# Recognition of a DUF971 domain by a nanobody

A surface that mixes hydrophobic and acidic side chains asks two things of a binder. The nonpolar groups must be covered closely enough to exclude water, while the carboxylates beside them must either stay solvated or find polar partners. The site considered here posed this problem across several strands and loops of a DUF971 domain-containing protein from a Chloroflexota bacterium. The sequence shown may be only one domain of that protein.

Target: MMAAELGVENVELSAEGVTIHWTDGHTCFYTGKYLRINCACAECVEEWTNRKLLDPATIDANIMALDYLKIGRYALQFLWSDGHYTGIYPFTMLRMLCQHVDDEG

Starting nanobody: QVQLQESGGGLVQAGGSLRLSCAASGILDNVLAMAWYRQTPGKQRERIAIITSRGHIVYVDSVKGRFTISRDDAKNTMYLQMNSLIPEDTAVYYCNLTRLEDRRLEKFWGRGTQVTVSS

Folding the sequences together gives this model.
């Protein structure tokens, strides 16, 4: 298969949020809260029903990603300022969540 | 500026222990976290342990139960106690510090200390 795989070139963390520069030239920005409330880990989403266990109202509007890890070639894992770290965000999920970025594709 | 100096690396037999230290100096306002990374030749640096300024601690699975990160705030020093070492732990270990500067995260790195675990 010669189709380009979705990859991350750079991740920038700030008080305003997370910016991801993708290898296909797209740039995506996520506020910290938006990204945090979309966590799909077993602590945040019930596995069998997909019911959201996390109440978004409990997440501080100023929540911030403090660090990240690249998981294989397919996902990112964030450490949040509330101590939460169990969320794994596949690149495909991050692209679906992408907010108001330079979209040329 | 922030300067980080690692120490405590060396050669140890499998099953042995080492304690790494990272002394931080310079402008230490708004520190958010300190972390240990390691790197083997030809591979990307891997974060193995992180401690936030609020005391949250996270380890990667490969070191859980064997490694312990801690801080001494009076000395501005972070430690990594490494027990039950295996040859796969052989790497250069780097100290990392993250602070918030002008609303952006800044990262600072030490020069690294070699850990070699012989079988």
């Amino acid at each position: 298969m010669m189709a380009a795989e979705l990859g991350v070139e750079n991740v920038e963390l700030s008080a305003e949020g997370v910016t991801i520069h993708w290898t296909d030239g797209h740039t995506c920005f996520y506020t910290g809260k938006y990204l945090r409330i979309n966590c799909a880990c077993a602590e945040c989403v019930e596995e069998w029903t997909n019911r959201k266990l996390l109440d978004p109202a409990t997440i501080d509007a100023n929540i911030m990603a403090l660090d990240y890890l690249k998981i294989g070639r397919y996902a990112l894992q964030f450490l949040w300022s509330d101590g939460h770290y169990t969320g794994i965000y596949p690149f495909t999920m991050l692209r679906m969540l992408c907010q108001h970025v330079d979209d040329e594709g | 500026q922030v300067q980080l100096q690692e120490s405590g690396g060396g050669l140890v037999q499998a099953g042995g222990s080492l304690r790494l230290s990272c002394a931080a100096s310079g402008i230490l306002d708004n520190v958010l976290a300190m972390a240990w990374y390691r790197q083997t030749p030809g591979k990307q640096r891997e974060r193995i342990a992180i401690i936030t300024s609020r005391g949250h601690i996270v380890y990667v699975d490969s070191v859980k139960g064997r490694f312990t990160i801690s801080r001494d705030d009076a000395k501005n020093t972070m430690y990594l106690q490494m027990n039950s070492l295996i040859p796969e732990d052989t790497a250069v270990y780097y100290c990392n510090l993250t602070r918030l500067e002008d609303r952006r995260l800044e990262k600072f790195w030490g020069r690294g200390t070699q850990v070699t675990v012989s079988s």

All structures and binding effects described here came from computational prediction and are plausible estimates, not measurements. Residues are numbered sequentially along each chain, without an antibody numbering scheme.

In the starting model, the nanobody met the target through all three of its complementarity-determining regions (CDRs) and through framework residues Y37 and R47, both of which contacted the target's D67. Each design introduced one mutation into the best sequence so far, called the parent, and was compared with it.

## Design 1: L100S

L100S was predicted to weaken binding greatly. In the parent, this CDR3 leucine rested against M64 in a target loop, whereas the serine variant could not be placed on the target with confidence. Serine is short and polar, and probably left the methionine without a nonpolar partner. The mutation was dropped.

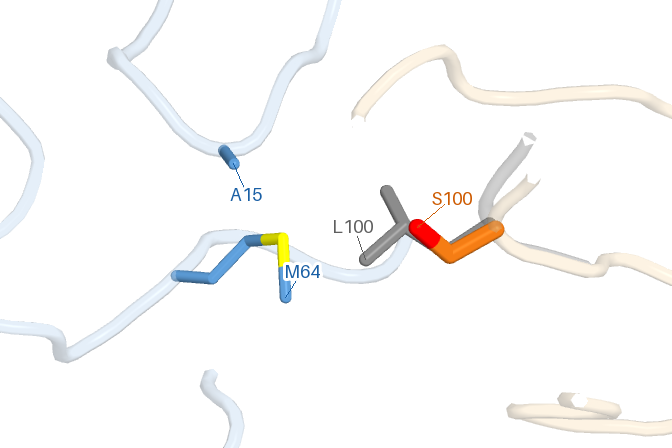
L100S is overlaid on the parent's pose near target A15 and M64, with the old side chain gray, the new one orange and target residues blue. Each close-up shows one of several predicted models, with close polar atoms joined by dashes; the text goes by what most predictions agree on, which may be fewer bonds.

## Design 2: L32G

The L32G design was expected to be a much weaker binder and was discarded. L32, in CDR1, had packed against L66 on a target strand, and no reliable complex emerged without it. Glycine removes the whole side chain and loosens the backbone, and either effect could have been responsible.

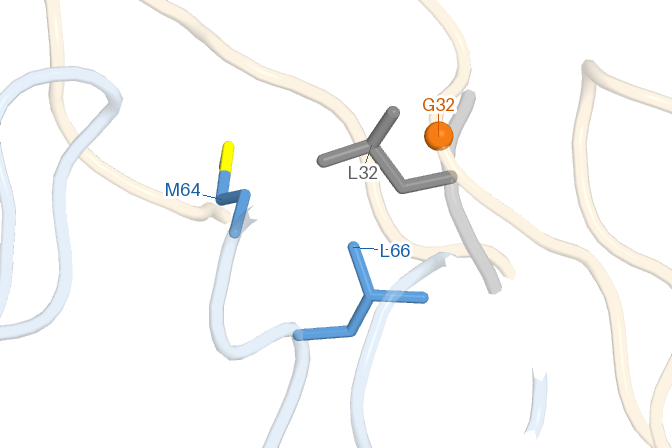
L32G is shown with target M64 and L66.

## Design 3: R103L

R103L underperformed badly in silico and was not kept. The CDR3 arginine had lain against the target's A15 and E16, forming a salt bridge with E16 and a backbone-to-backbone hydrogen bond with A15. With leucine, the binding mode became uncertain. Leucine can offer the same backbone groups but cannot pair with a carboxylate, which suggested that the charge or reach of arginine mattered.

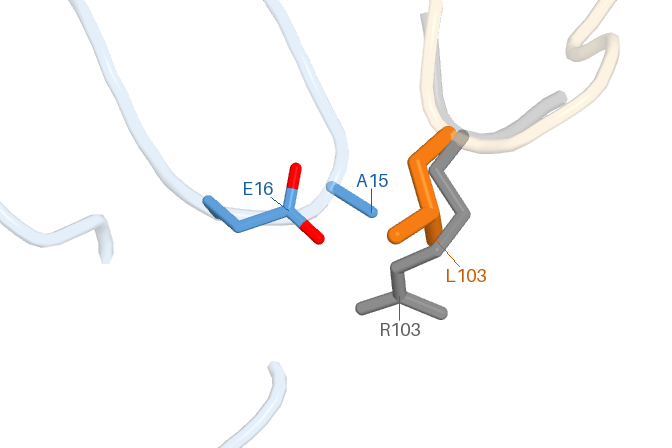
R103L is overlaid on the parent's pose beside target A15 and E16.

## Design 4: L100P

L100P was predicted to be highly damaging, so the parent stood. The leucine's contact with target M64 gave way to a model with no dependable docking position. Although proline is nonpolar, its ring has little reach and constrains the backbone, so it may have both missed the methionine and distorted CDR3.

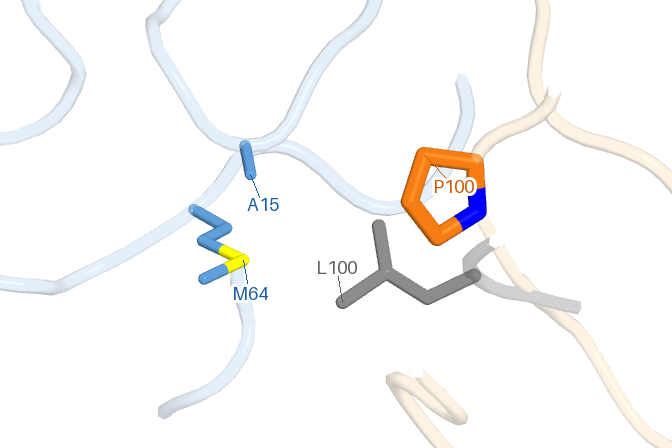
L100P is shown with target A15 and M64.

## Design 5: L105W

With L105W, the nanobody was expected to bind far more weakly, and the design was set aside. L105, in CDR3, had packed against the target's L13, S14 and L66, while its backbone hydrogen-bonded to that of L13. The tryptophan variant found no convincing pose, perhaps because a rigid indole was too large for the space between these strand residues.

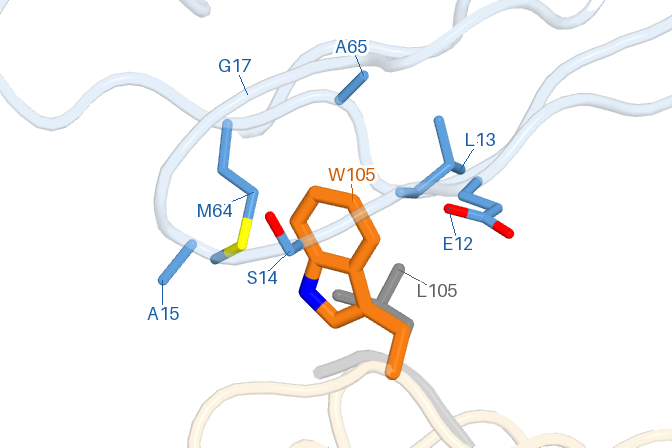
L105W is overlaid on the parent's pose among target residues including L13, S14, M64 and A65.

## Design 6: R104K

R104K was predicted to strengthen binding, and this design became the parent. Both arginine and lysine at this CDR3 position only grazed the target's L13 and S14. The new contacts appeared elsewhere: nanobody L32 reached target M64, and nanobody L100 reached target A15. Lysine keeps the positive charge in a smaller end group and may have let the loops settle differently, although its own contacts did not explain the gain.

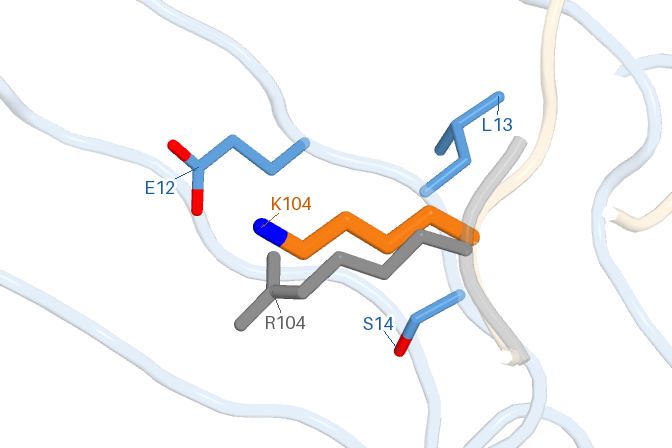
R104K is shown beside target E12, L13 and S14.

## Design 7: T52S

T52S fell far short of the new parent in silico and was rejected. The CDR2 threonine had packed against target L66, but the serine variant had no well-defined position on the target. Serine retains the hydroxyl and lacks only a methyl group, so that methyl probably supplied useful packing or helped hold the local conformation.

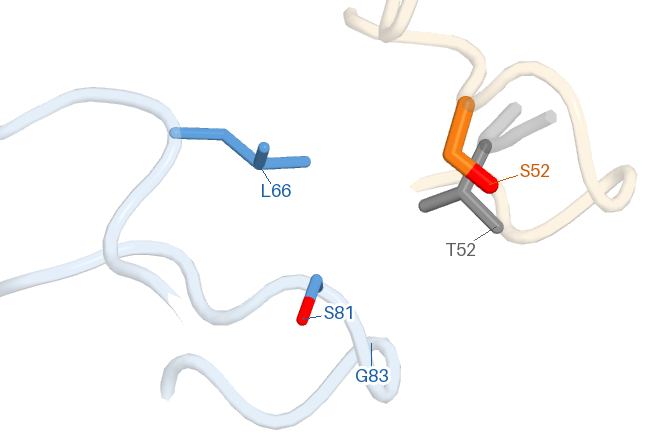
T52S is shown with target L66, S81 and G83.

## Design 8: V58A

V58A was predicted to cause a large loss of binding and was not carried forward. V58, also in CDR2, had leaned on Y85 in a target loop. With alanine, the complex could no longer be modelled reliably. An aromatic ring offers a broad surface to a branched alkyl group, and a lone methyl was presumably too small to cover it.

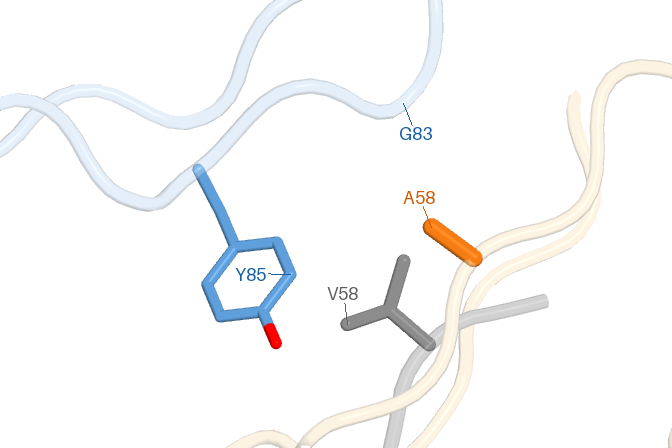
V58A is shown with target G83 and Y85.

## Design 9: L100Y

L100Y gave what was expected to be a much weaker binder, leaving the parent unchanged. Here the parent's leucine packed on target A15, while the tyrosine variant lacked a credible pose. Given the results with serine and proline, the position seemed to need a particular nonpolar shape, which a larger, flat ring tipped with a hydroxyl did not provide.

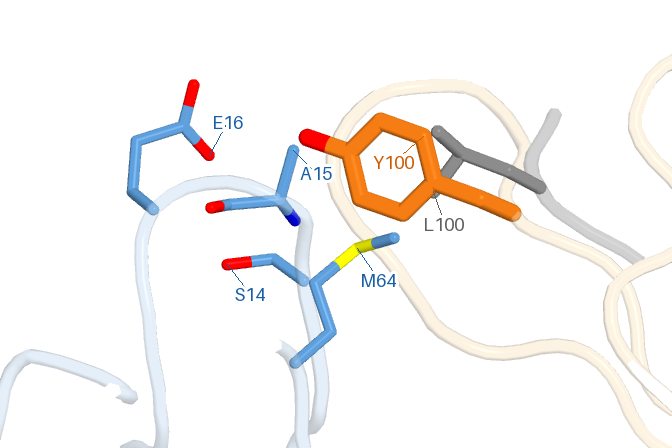
L100Y is overlaid on the parent's pose near target S14, A15, E16 and M64.

## Design 10: L32I

L32I was predicted to be severely damaging and was dropped. L32 had contacted both M64 and L66 of the target, yet its isomer yielded no trustworthy complex. Isoleucine has the same volume as leucine but branches closer to the backbone. Together with the glycine result, this suggested that the geometry of the side chain mattered as well as its hydrophobicity.

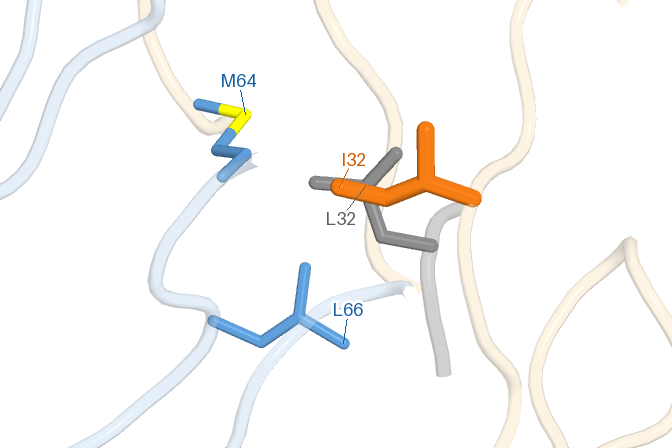
L32I is shown with target M64 and L66.

## Design 11: A33T

A33T outperformed the parent in silico and replaced it, carrying R104K along. The CDR1 alanine had scarcely reached target L66, whereas threonine packed against it. Elsewhere, nanobody I50 regained the contact with target D67 seen in the starting model, and nanobody Y37 lost its hydrogen bond to that aspartate. The slightly larger side chain probably filled spare room beside L66, and the added packing appeared to outweigh the lost bond.

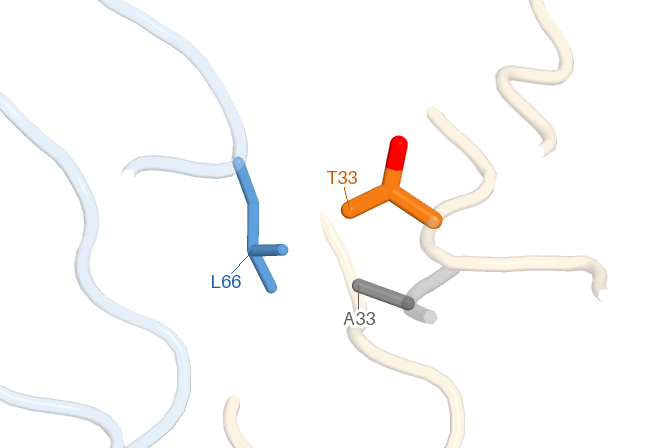
A33T is shown beside target L66.

## Design 12: L105I

L105I was predicted to be tolerated, with essentially no change in binding, so the parent was retained. Isoleucine kept the packing against target L13 and L66 and added M64, but lost the S14 contact and the backbone hydrogen bond to L13. These changes may have roughly cancelled. Unlike nanobody position 32, this one accepted either isomer.

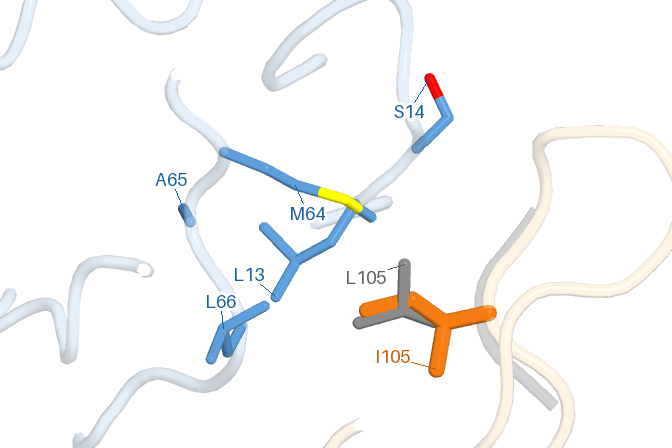
L105I is shown among target L13, S14, M64, A65 and L66.

## Design 13: L105W

L105W, now combined with R104K and A33T, was again predicted to weaken binding sharply and was discarded. The leucine had still made its backbone hydrogen bond to target L13 and packed on L13, S14 and L66, but tryptophan once more left the pose unresolved. Set beside the isoleucine result, this pointed to a space that allowed different branching but not a bulky ring system.

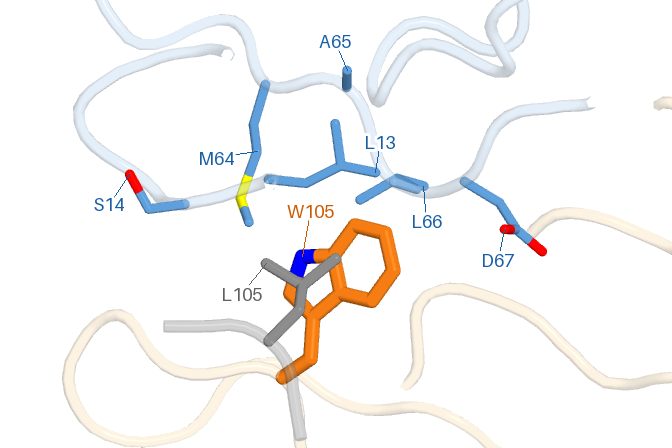
L105W is shown among target residues including L13, S14, L66 and D67.

## Design 14: L32F

The L32F design was expected to bind much less well than the parent and was not kept. Leucine had packed on target L66, and phenylalanine produced no confidently docked arrangement. A smaller residue, an isomer and an aromatic residue had now all fared poorly here, consistent with a close steric fit around leucine.

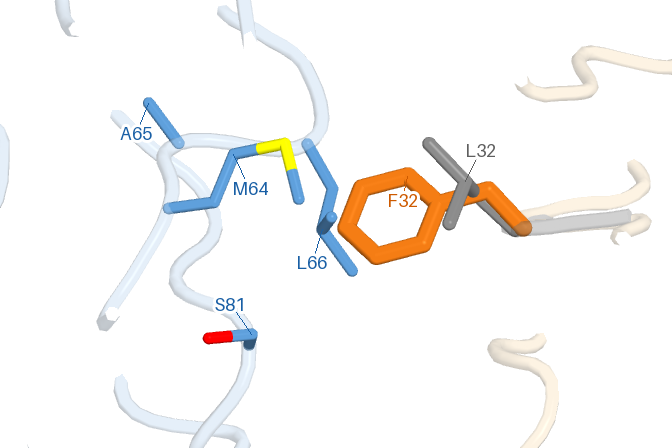
L32F is overlaid on the parent's pose near target M64, A65, L66 and S81.

## Design 15: L100K

L100K underperformed by a wide margin in silico, and the parent stayed. The leucine had lain against target A15 and M64, whereas the lysine variant could not be positioned reliably. Lysine has a hydrocarbon stem, but it is unbranched and ends in a charge that neither of those nonpolar side chains can compensate, which probably made it a poor substitute.

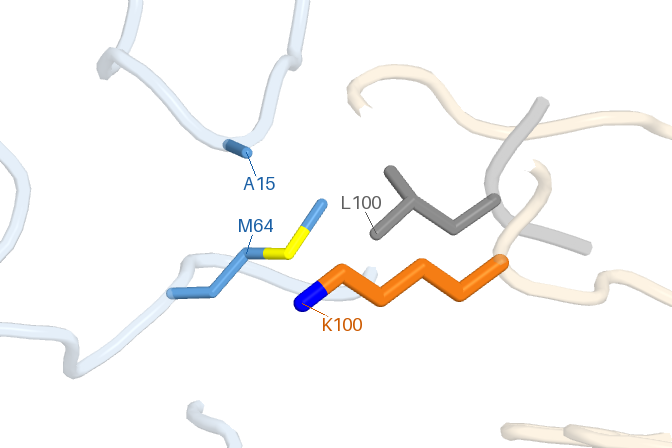
L100K is shown with target A15 and M64.

## Design 16: L100G

L100G was predicted to be very damaging and was rejected. Removing the side chain that had packed on target A15 and M64 left no secure binding mode. Glycine could not have caused crowding, so lost packing or added loop flexibility was the likelier cause. As with the other replacements here, the nonpolar shape of leucine seemed to be what was missing.

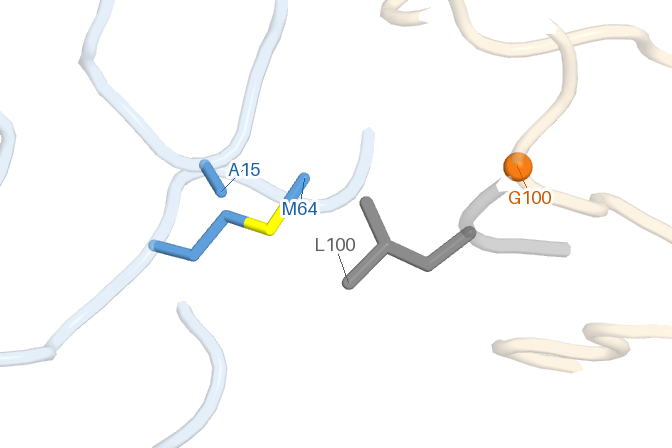
L100G is shown with target A15 and M64.

## Design 17: I50N

I50N was expected to be a far weaker binder and was set aside. The CDR2 isoleucine had packed against target D67 and L79, while asparagine kept only the L79 contact. A polar amide might seem a good neighbor for aspartate, but no hydrogen bond appeared. The mutation probably traded a well-fitting hydrocarbon for a polar group that was costly to bury beside a leucine.

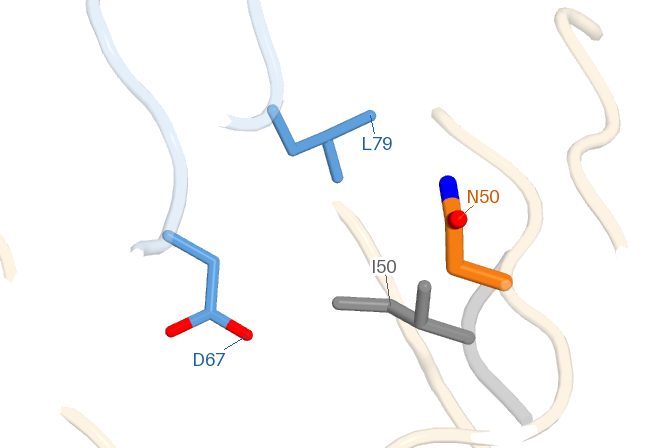
I50N is shown with target D67 and L79.

## Design 18: K107L

K107L was predicted to weaken binding substantially, and the parent was kept. The CDR3 lysine had formed a salt bridge with target D67, whereas leucine made no consistent contact with the target. Nearby, nanobody L105 lost its packing on target S14 and L66 and picked up M64. The ion pair may therefore have both attracted the target and helped position CDR3.

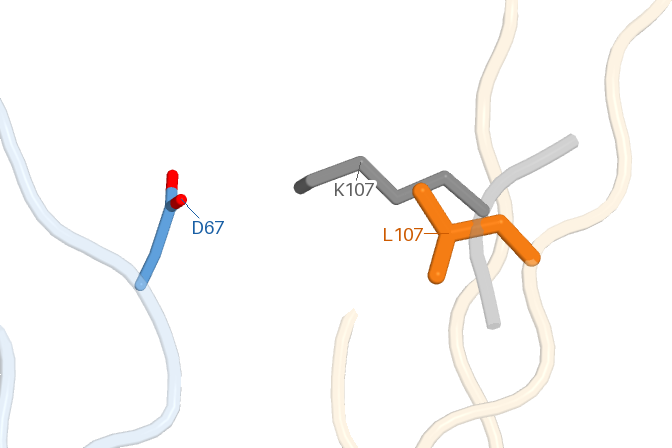
K107L is shown beside target D67.

## The resulting nanobody

The best sequence was design 11, which carried A33T and R104K. It was expected to be a much stronger binder than the starting nanobody, although its interface was predicted with only moderate confidence.

Final nanobody: QVQLQESGGGLVQAGGSLRLSCAASGILDNVLTMAWYRQTPGKQRERIAIITSRGHIVYVDSVKGRFTISRDDAKNTMYLQMNSLIPEDTAVYYCNLTRLEDRKLEKFWGRGTQVTVSS

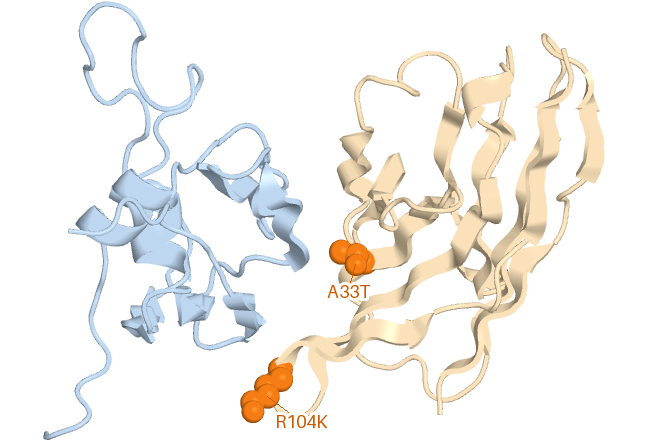
The final complex is shown with the target pale blue, the nanobody pale orange and the side chains that differ from the start as orange spheres.

## What the target asked of a binder

The predictions favored closely fitted nonpolar packing around the target's L66, supplied by nanobody L32, T33, T52 and L105. Position 32 preferred leucine to every alternative tried, while position 105 accepted leucine or isoleucine. Threonine was favored over alanine at 33 and over serine at 52. Around this center, the models favored leucine at nanobody position 100 against target A15 and M64, isoleucine at 50 against D67 and L79, and valine at 58 against Y85.

For the acidic residues, the predictions favored long, positively charged partners: nanobody R103 for target E16 and nanobody K107 for target D67. Lysine was also preferred to arginine at nanobody position 104, apparently for indirect reasons. Backbone hydrogen bonds joined nanobody R103 and L105 to target A15 and L13, though the second could be lost at no net predicted cost. Nanobody R47 paired with target D67 and packed on L69, and nanobody H56 lay against target D82 and G83, but neither was tested by mutation.

The predictions disfavored aromatic rings at nanobody positions 32, 100 and 105, smaller side chains at 32, 52, 58 and 100, polar replacements at 50 and 100, and leucine in place of the charges at 103 and 107. Overall, they favored keeping the ion pairs and the snug aliphatic contacts, and adding bulk only modestly, where a side chain fell just short of the target.